# Point mutations in a minibinder against a Polaromonas ABC transporter substrate-binding protein

The target was an ABC transporter substrate-binding protein from Polaromonas sp.

Target sequence: MKKRFALKLIAACAITVSASTGFAQDVIKIANIVELSGGGATAGTNFKNGVELAVKEINSAGGILGKKIQTVTTDTQSNPGVAKGLTQKAIDDGVFAIFGPVFSGSIMVSMAESRRAEVPNFTGGE

Starting binder sequence: MARRRRRRELEEAAIILRELGSKILKKKFEEAFRGDPEMGREYVRNFERQMKEELEYLEERLR

The predicted pose of the binder on its target:
Amino acid sequence: MKKRFALKLIAACAITVSASTGFAQDVIKIANIVELSGGGATAGTNFKNGVELAVKEINSAGGILGKKIQTVTTDTQSNPGVAKGLTQKAIDDGVFAIFGPVFSGSIMVSMAESRRAEVPNFTGGE
Amino acid sequence: MARRRRRRELEEAAIILRELGSKILKKKFEEAFRGDPEMGREYVRNFERQMKEELEYLEERLR
């Protein structure tokens, strides 16, 4: 009855598959805080699209360290006060990193908040 | 135990930043800024500088 070896090999493969399913639970949260309306909308939308294209490629390849990237995109309306509030909320939500904004006034207030909180913030300028 | 957990978290943060940098930077911003490629190159250069600074900070903490 040598055919019984095939059934035992199938059971061993099932155990191996079960062992590989346990590590893809957590996500890497990032915030896109960008100009989607107002005077900065073209630059802010292009910046967001660049980040989203990269995130899509990373997630399609299985994420980083087995973790998918989850993005939250918000609109500053090209307004520094709005950008400040959105940055504070993203920090409170525990994001790994913040991308944007791209207008100098908004960058200044966003980076002040993110630097104080030690959250990486990658903007359209310095 | 707390120090070992913190060191592992910093190591993971550095890996995540390196992978984001290698995938996000040059190609994706250039594609997104096809209508204004000079602006796209400026944003890539700024992002490269900022990513390098963050990685250097993490590496200093790991030494």
């Amino acid at each position: 009855m040598k055919k019984r070896f095939a059934l035992k090999l199938i059971a061993a493969c099932a155990i191996t598959v079960s062992a590989s399913t346990g590590f893809a639970q957590d996500v890497i949260k990032i915030a896109n805080i960008v100009e989607l309306s107002g005077g900065g909308a073209t630059a802010g939308t292009n910046f967001k699209n660049g980040v989203e294209l990269a995130v899509k490629e990373i997630n399609s390849a299985g994420g980083i360290l087995g973790k998918k990237i989850q993005t939250v995109t918000t609109d500053t309306q090209s307004n520094p006060g709005v950008a400040k509030g959105l940055t504070q909320k993203a920090i409170d939500d525990g994001v790994f990193a913040i991308f944007g904004p791209v207008f100098s006034g908004s960058i200044m207030v966003s980076m002040a908040e993110s630097r104080r909180a030690e959250v990486p913030n990658f903007t359209g300028g310095e | 135990m707390a120090r070992r957990r913190r060191r592992r978290e910093l190591e993971e943060a550095a890996i995540i930043l390196r992978e984001l940098g290698s995938k996000i930077l040059k190609k994706k911003f250039e594609e997104a800024f096809r209508g204004d490629p000079e602006m796209g190159r400026e944003y890539v250069r700024n992002f490269e500088r900022q990513m390098k600074e963050e990685l250097e900070y993490l590496e200093e903490r790991l030494r």

All structures and binding outcomes described here came from computation, and none was measured.

## I15L

The mutation I15L left predicted binding essentially unchanged from the starting design, which remained the template. On the binder's first helix, isoleucine and leucine both rested against target L65. These nonpolar isomers differ only in where they branch, and this loop contact apparently accepted either shape.

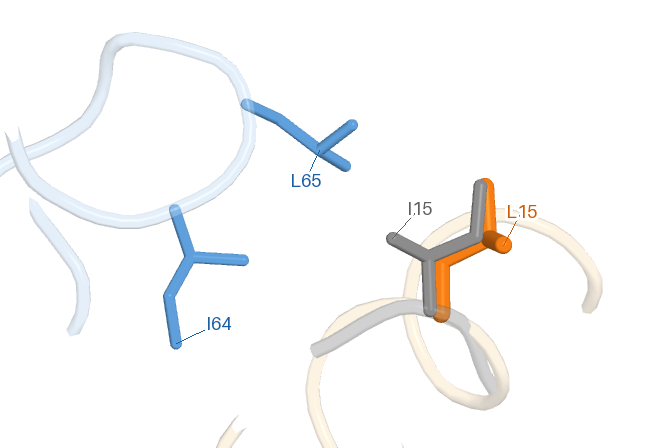
The binder's I15L mutation beside target I64 and L65, with the old side chain in gray, the new one in orange and target residues in blue. Throughout, dashed lines are the polar contacts of just the one model drawn; some don't hold up in repeat predictions, and the text doesn't count them.

## A13R/I15V/I24Y

Computed binding stayed about level with A13R/I15V/I24Y, and the variant was not kept. Binder positions 13 and 15 still touched target F96 and L65, respectively. At position 24, isoleucine had met target A54 and F99, whereas the larger tyrosine lay along helical residues A54, E57 and I58. Binder L20 picked up target F99, and binder L25 reached target V51, so gains may have offset losses.

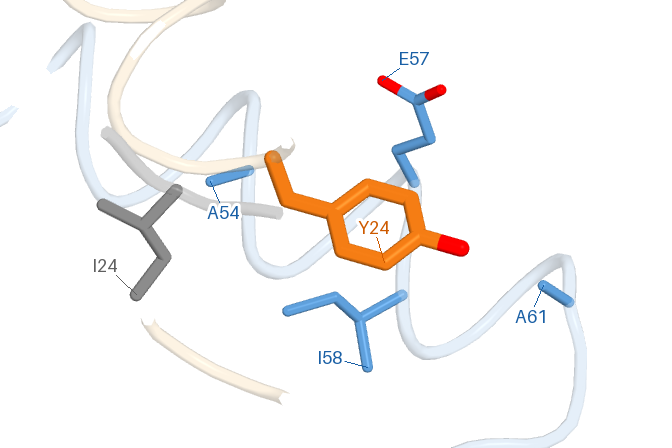
I24Y near target A54, E57, I58 and A61, with the old binder overlaid on the new pose.

## K28F

With K28F, predicted binding was greatly improved, and this variant became the template. The lysine, on the first helix, had lain across target G50, L53 and A54 and formed a salt bridge with E57. The binder shifted, and the phenylalanine settled on target F47, G50 and V51, displacing binder F29 from that patch. Binder L20 also gained contact with target I58, I69 and F99.

Glycine has no side chain, so target G50 leaves room for a ring to lie close against the helix between nonpolar neighbors. The gain probably reflected both this fit and the repositioning of the binder.

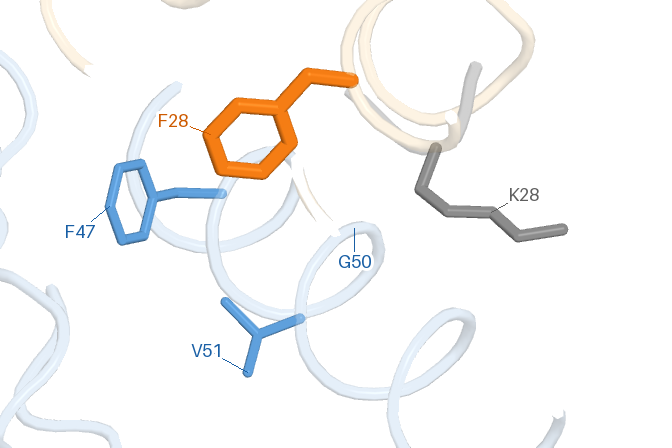
K28F against target F47, G50 and V51, with the old binder overlaid on the new pose.

## E30R

E30R sent computed binding down sharply, so the K28F template stood. Neither residue at this first-helix position made a lasting contact with the target. Elsewhere, binder R49 formed a salt bridge with target E126, and binder L20 lost target I58 and I69. Reversing a charge might have disturbed the binder's own helices, but the contacts offered no direct explanation.

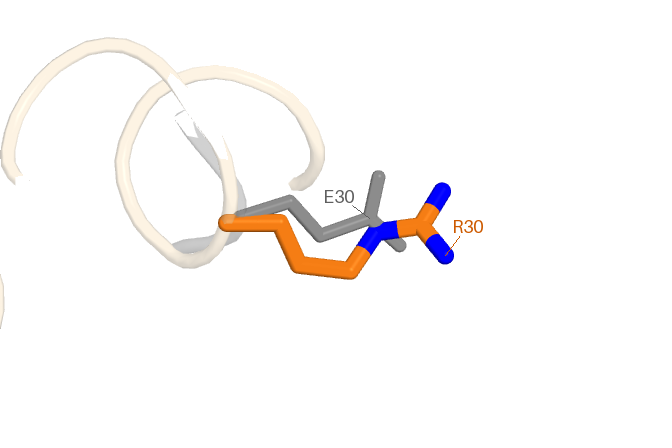
The binder's E30R mutation, with no target residue near enough to be shown.

## L10I/F33S/R61K

Predicted binding was reduced in L10I/F33S/R61K, which was set aside. Binder L10 and R61, on different helices, had both touched target L7, and binder F33 had leaned on target N46. None of the replacements held a steady contact, and binder L20 again slipped from target I58 and I69. Even the conservative substitutions thus lost packing, although no single mutation could be blamed.

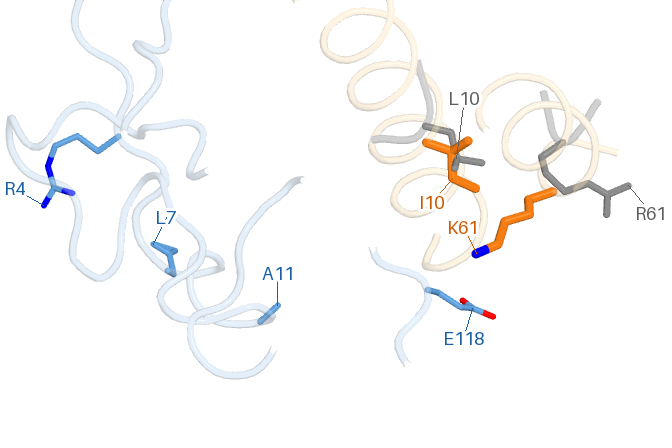
R61K and L10I near target R4, L7, A11 and E118.

## E9Q/K27L/L58A

The variant E9Q/K27L/L58A showed a large fall in computed binding and was discarded. In the template, binder K27 occupied the site K28 had once held, spanning target G50, L53 and A54 and pairing with E57. Leucine kept only L53 and A54. Alanine at binder position 58 no longer reached target L7, and position 9 lost a glancing contact with target A11. Binder F28 also came away from target V51. With so much changed, the loss could not be assigned to the salt bridge.

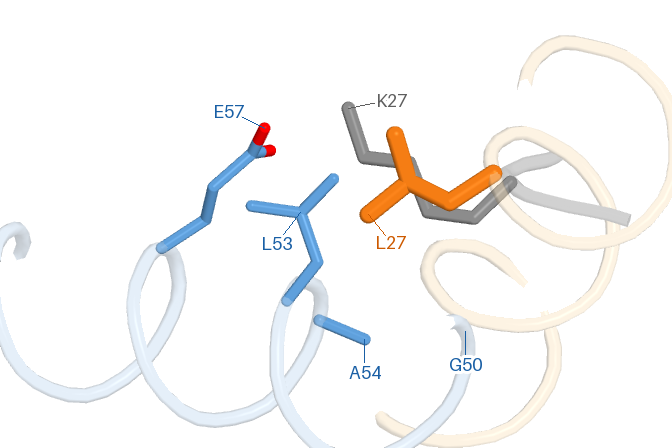
K27L beside target G50, L53, A54 and E57, with the old binder overlaid on the new pose.

## Q50S

Q50S greatly reduced predicted binding, leaving the template in place. From the second helix, the glutamine had rested on target F122 and hydrogen-bonded to T123, including its backbone, and to the backbone of G125. Serine retained only a bond to the T123 backbone. Binder N46 lost its own bond there, and binder F28 lost target V51. Glutamine probably suited this loop because it is long enough to cover a ring while its amide both donates and accepts hydrogen bonds.

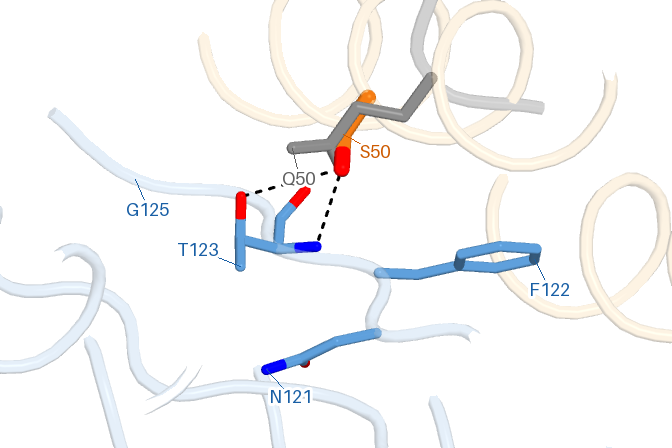
Q50S next to target N121, F122, T123 and G125.

## Y43Q

Computed binding went down steeply with Y43Q, and the mutation was dropped. The tyrosine, on the second helix, had packed against target F47, V102 and G124. Glutamine touched only G124, adding a hydrogen bond to its backbone, while binder L20 lost target I58 and I69. The new bond seemingly could not make up for the lost nonpolar packing on target F47 and V102.

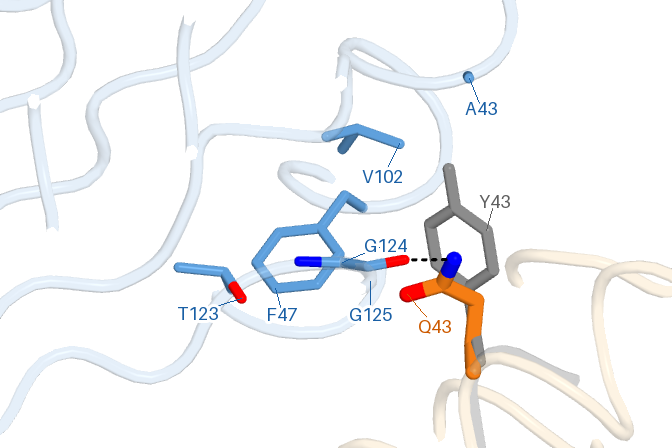
Y43Q among target A43, F47, V102, T123, G124 and G125.

## A13G/F33Y/E54S

For A13G/F33Y/E54S, predicted binding was much reduced, and the template was retained. Glycine at binder position 13 only grazed target F96, and tyrosine at 33 lost the contact with target N46. Serine at 54 merely brushed target P120 and F122, where glutamate had packed on F122. A new hydrogen bond joined binder Y57 to target E118. Smaller side chains probably thinned the interface, and glycine may also have loosened the first helix, but these effects were not separated.

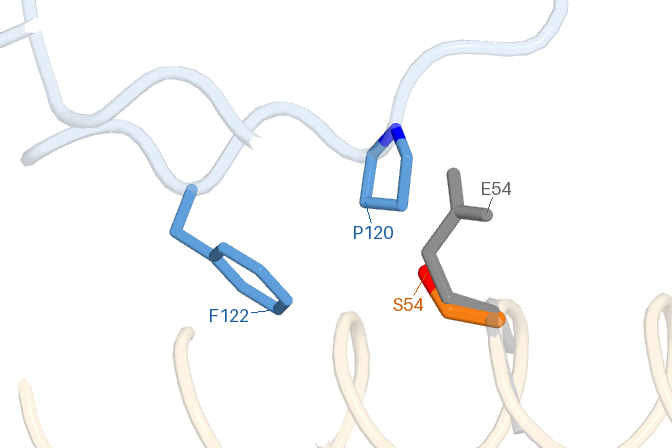
E54S near target P120 and F122, with the old binder overlaid on the new pose.

## E9K/I24F/F47M

E9K/I24F/F47M lowered computed binding and was not carried forward. Phenylalanine at binder position 24 kept the isoleucine's partners, target V51, A54 and F99. Methionine at binder position 47 likewise kept target F47, F99 and F122, while position 9 lost its faint contact with target A11. Binder L20, however, moved from target I58, I69 and F99 to I64. The bulkier residue one helical turn away may have crowded it, although I24F was not tested alone.

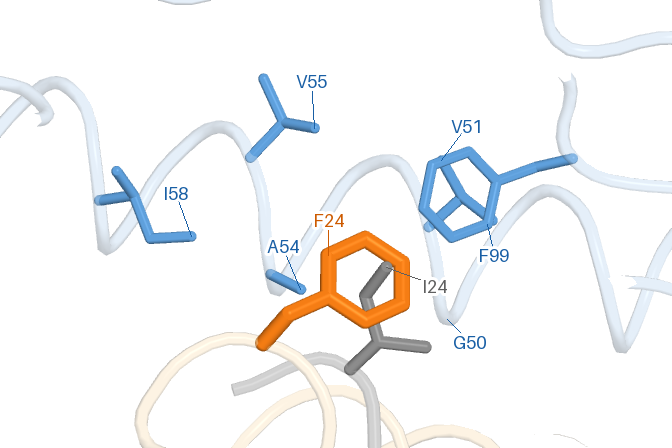
I24F among target G50, V51, A54, V55, I58 and F99.

## A13K/Y43M/M51L

Predicted binding was improved by A13K/Y43M/M51L, which became the new template. Lysine at binder position 13 kept target F96 and extended to P120, plausibly using the hydrocarbon part of its side chain. Methionine at 43 preserved the tyrosine's contacts with target F47, V102 and G124, and leucine at 51 stayed on target F122. Binder F33 also gained target F47.

The credit belonged to the three mutations jointly. Set beside Y43Q, the result suggested that position 43 needed nonpolar bulk but not necessarily a ring.

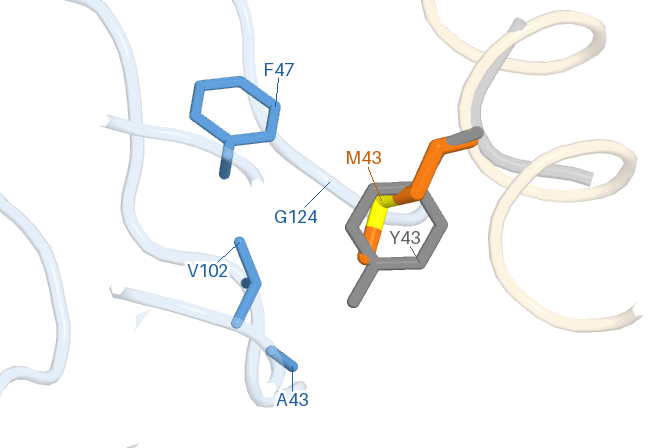
Y43M beside target A43, F47, V102 and G124.

## P37Y

Computed binding went down with P37Y, so the proline was kept. Neither residue touched the target consistently, but binder Q50 lost its hydrogen bond to the backbone of target G125. Proline often favors the start of a helix, and replacing it here may have altered how the second helix sat. The contacts alone did not establish a cause.

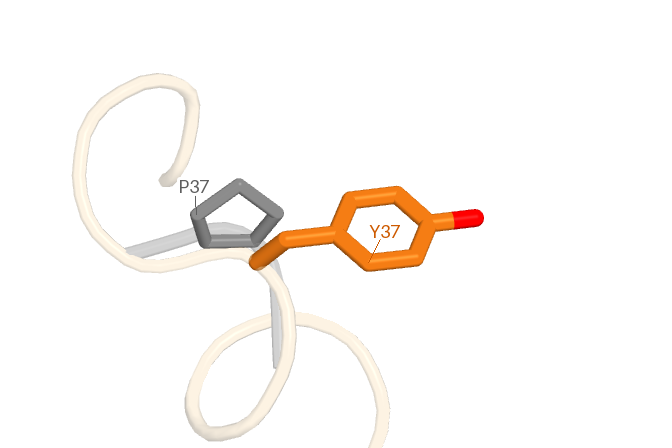
The binder's P37Y mutation, with no target residue within drawing range.

## E38K/M39I/F47Y

The combination E38K/M39I/F47Y reduced predicted binding and was rejected. Binder position 38 had no lasting target contact before or after. Isoleucine at 39 lost the methionine's contact with target A43, and tyrosine at binder position 47 kept target F99 and F122 but not target F47. Binder F33 also left target N46 and F47. Packing around this target helix therefore thinned in several places, any of which could have contributed.

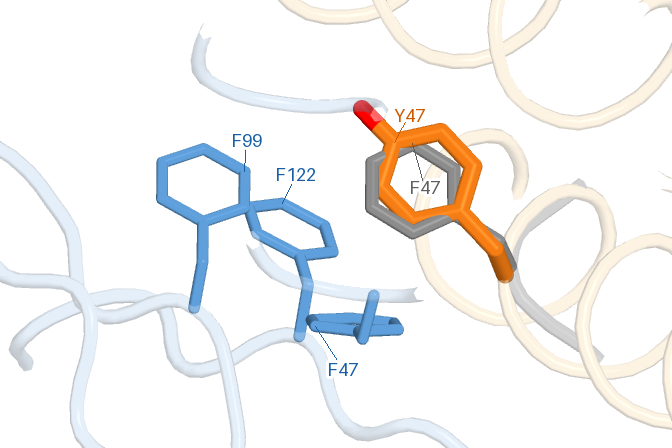
The binder's F47Y mutation near target F47, F99 and F122.

## I16E/F33D/M39F

A large drop in computed binding followed I16E/F33D/M39F, and the template did not change. Binder I16 had nestled among target I28, I64, L65 and F96. Glutamate lost L65 and formed a salt bridge with target K67, but it placed a charge among nonpolar groups, where shedding water is costly. Aspartate at binder position 33 lost target N46 and F47, while phenylalanine at 39 added target N46 to A43. Either new acid could have accounted for the drop.

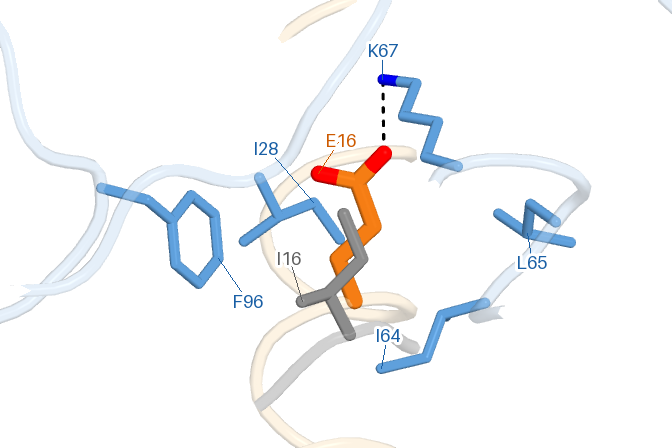
I16E among target I28, I64, L65, K67 and F96.

## E38K/F47Y/E54H

With E38K/F47Y/E54H, predicted binding was about the same, and the variant was not adopted. Binder K38 made no steady contact, and binder Y47 again lost target F47. Histidine at 54 kept the glutamate's packing on target P120 and F122 and added a hydrogen bond to the N121 backbone.

Comparison with E38K/M39I/F47Y suggested that M39I had been harmful, that E54H compensated here, or both. Binder L20 also lost target I58 and I69, so that loss did not always bring weaker predicted binding.

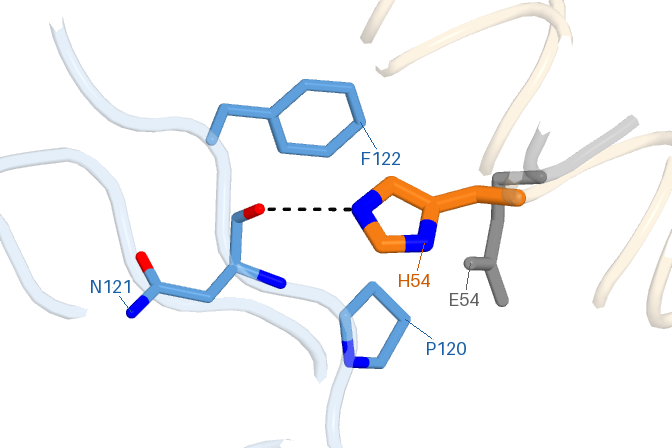
E54H beside target P120, N121 and F122.

## K27V

K27V made no appreciable difference to computed binding, and lysine stayed in the template. Valine kept the packing on target G50, L53 and A54 but could not form the salt bridge with E57. That ion pair thus appeared dispensable, as solvent-exposed pairs often are. Its loss alone was unlikely to explain the earlier result for E9Q/K27L/L58A.

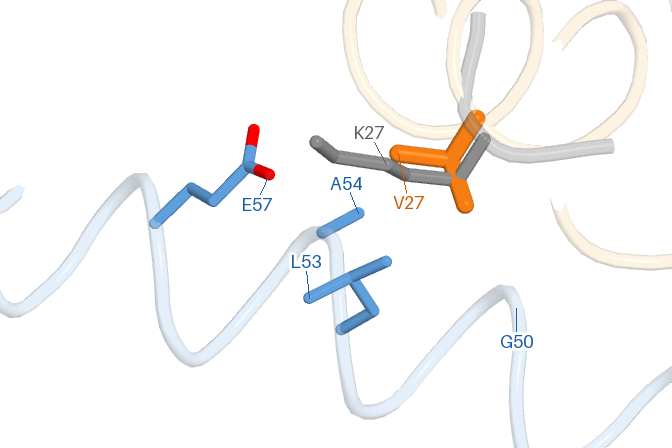
K27V alongside target G50, L53, A54 and E57.

## F28M/E31R/E54V

Predicted binding was reduced by F28M/E31R/E54V, which was not retained. Methionine at binder position 28 touched target F47 but not G50 or V51. Arginine at 31 stayed on target L53, as glutamate had, and valine at 54 kept target F122 but lost P120. The result fitted a preference for a flat ring over target G50, although the shorter residue at 54 may also have mattered.

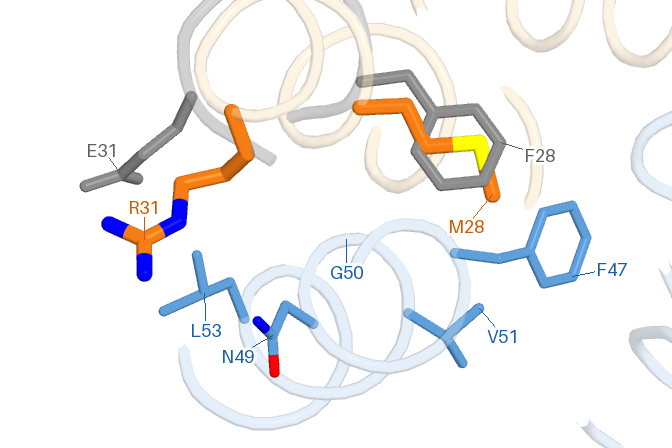
F28M and E31R near target F47, N49, G50, V51 and L53.

## L20Y

Computed binding fell a long way with L20Y, so leucine remained. It had sat against target I58, I69 and F99. Tyrosine kept these partners and reached target I30 and V55 as well, but binder K23 lost target A54 and E57, including a salt bridge. The larger side chain may have wedged the first helix away or buried its hydroxyl without a partner. Touching more of the target did not mean a better fit.

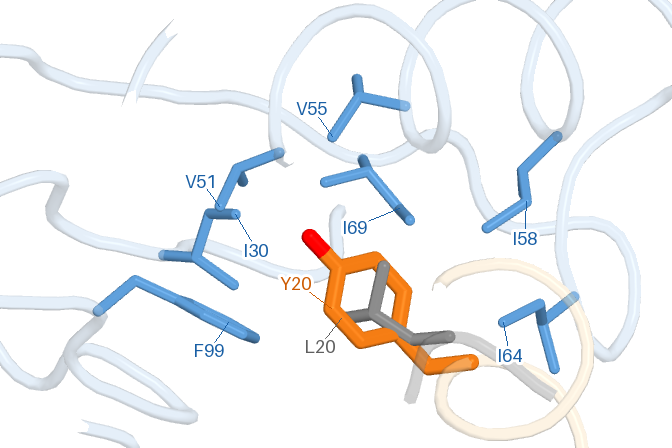
L20Y among target I30, V51, V55, I58, I64, I69 and F99.

## I16E/E31K/Q50R

I16E/E31K/Q50R greatly reduced predicted binding and was discarded. Glutamate at binder position 16 again paired with target K67, but of the isoleucine's nonpolar partners it kept only F96. Position 31 remained on target L53. Arginine at 50 packed on target M111 and F122 and bonded to the N121 backbone, but gave up the hydrogen bonds to T123 and G125. It also came close to the like charge of target R115. The changes at 16 and 50 were both plausible causes.

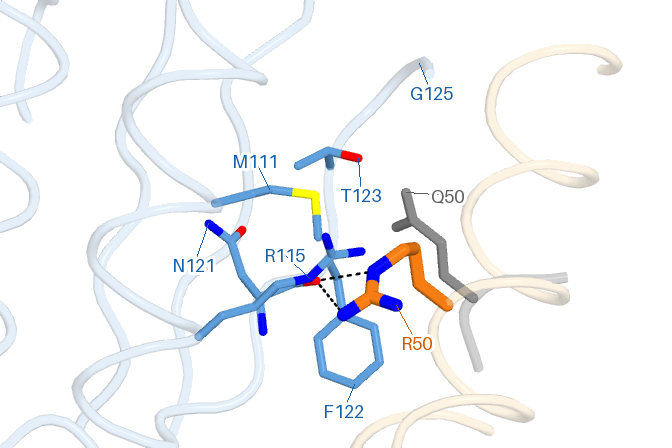
Q50R near target M111, R115, N121, F122, T123 and G125.

## The final design

The best design carried K28F and A13K/Y43M/M51L. Its predicted binding was greatly improved over the start, and its interface was modelled with confidence.

Final binder sequence: MARRRRRRELEEKAIILRELGSKILKKFFEEAFRGDPEMGREMVRNFERQLKEELEYLEERLR

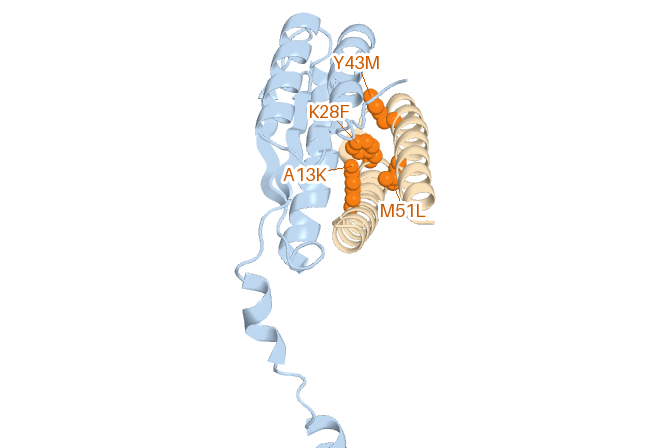
The final complex, with the target in pale blue, the binder in pale orange and side chains that differ from the start as orange spheres.

## What the target wants from a binder

The predictions favored a closely fitted, largely nonpolar interface. On the binder's first helix, the clearest preference was for phenylalanine at 28, lying over target F47, G50 and V51. Leucine at 20 suited the site formed by target I58, I69 and F99. Variants with other changes as well pointed to an aliphatic residue at 16, against target I28, I64, L65 and F96, and to keeping I24 and F33. Positions 15 and 27 were more permissive.

On the second helix, the predictions favored methionine or tyrosine at 43, against target F47 and V102, and glutamine at 50, hydrogen-bonding to target T123 and G125. Binder F47, L51 and a long residue at 54 completed the cover over target F122.

The predictions argued against a polar amide at 43, serine at 50 and tyrosine at 20, and less directly against an acid at 16 or arginine at 50. New salt bridges did not rescue variants that lost packing. Binder E30 and P37 were also best left in place, although neither made a steady contact with the target.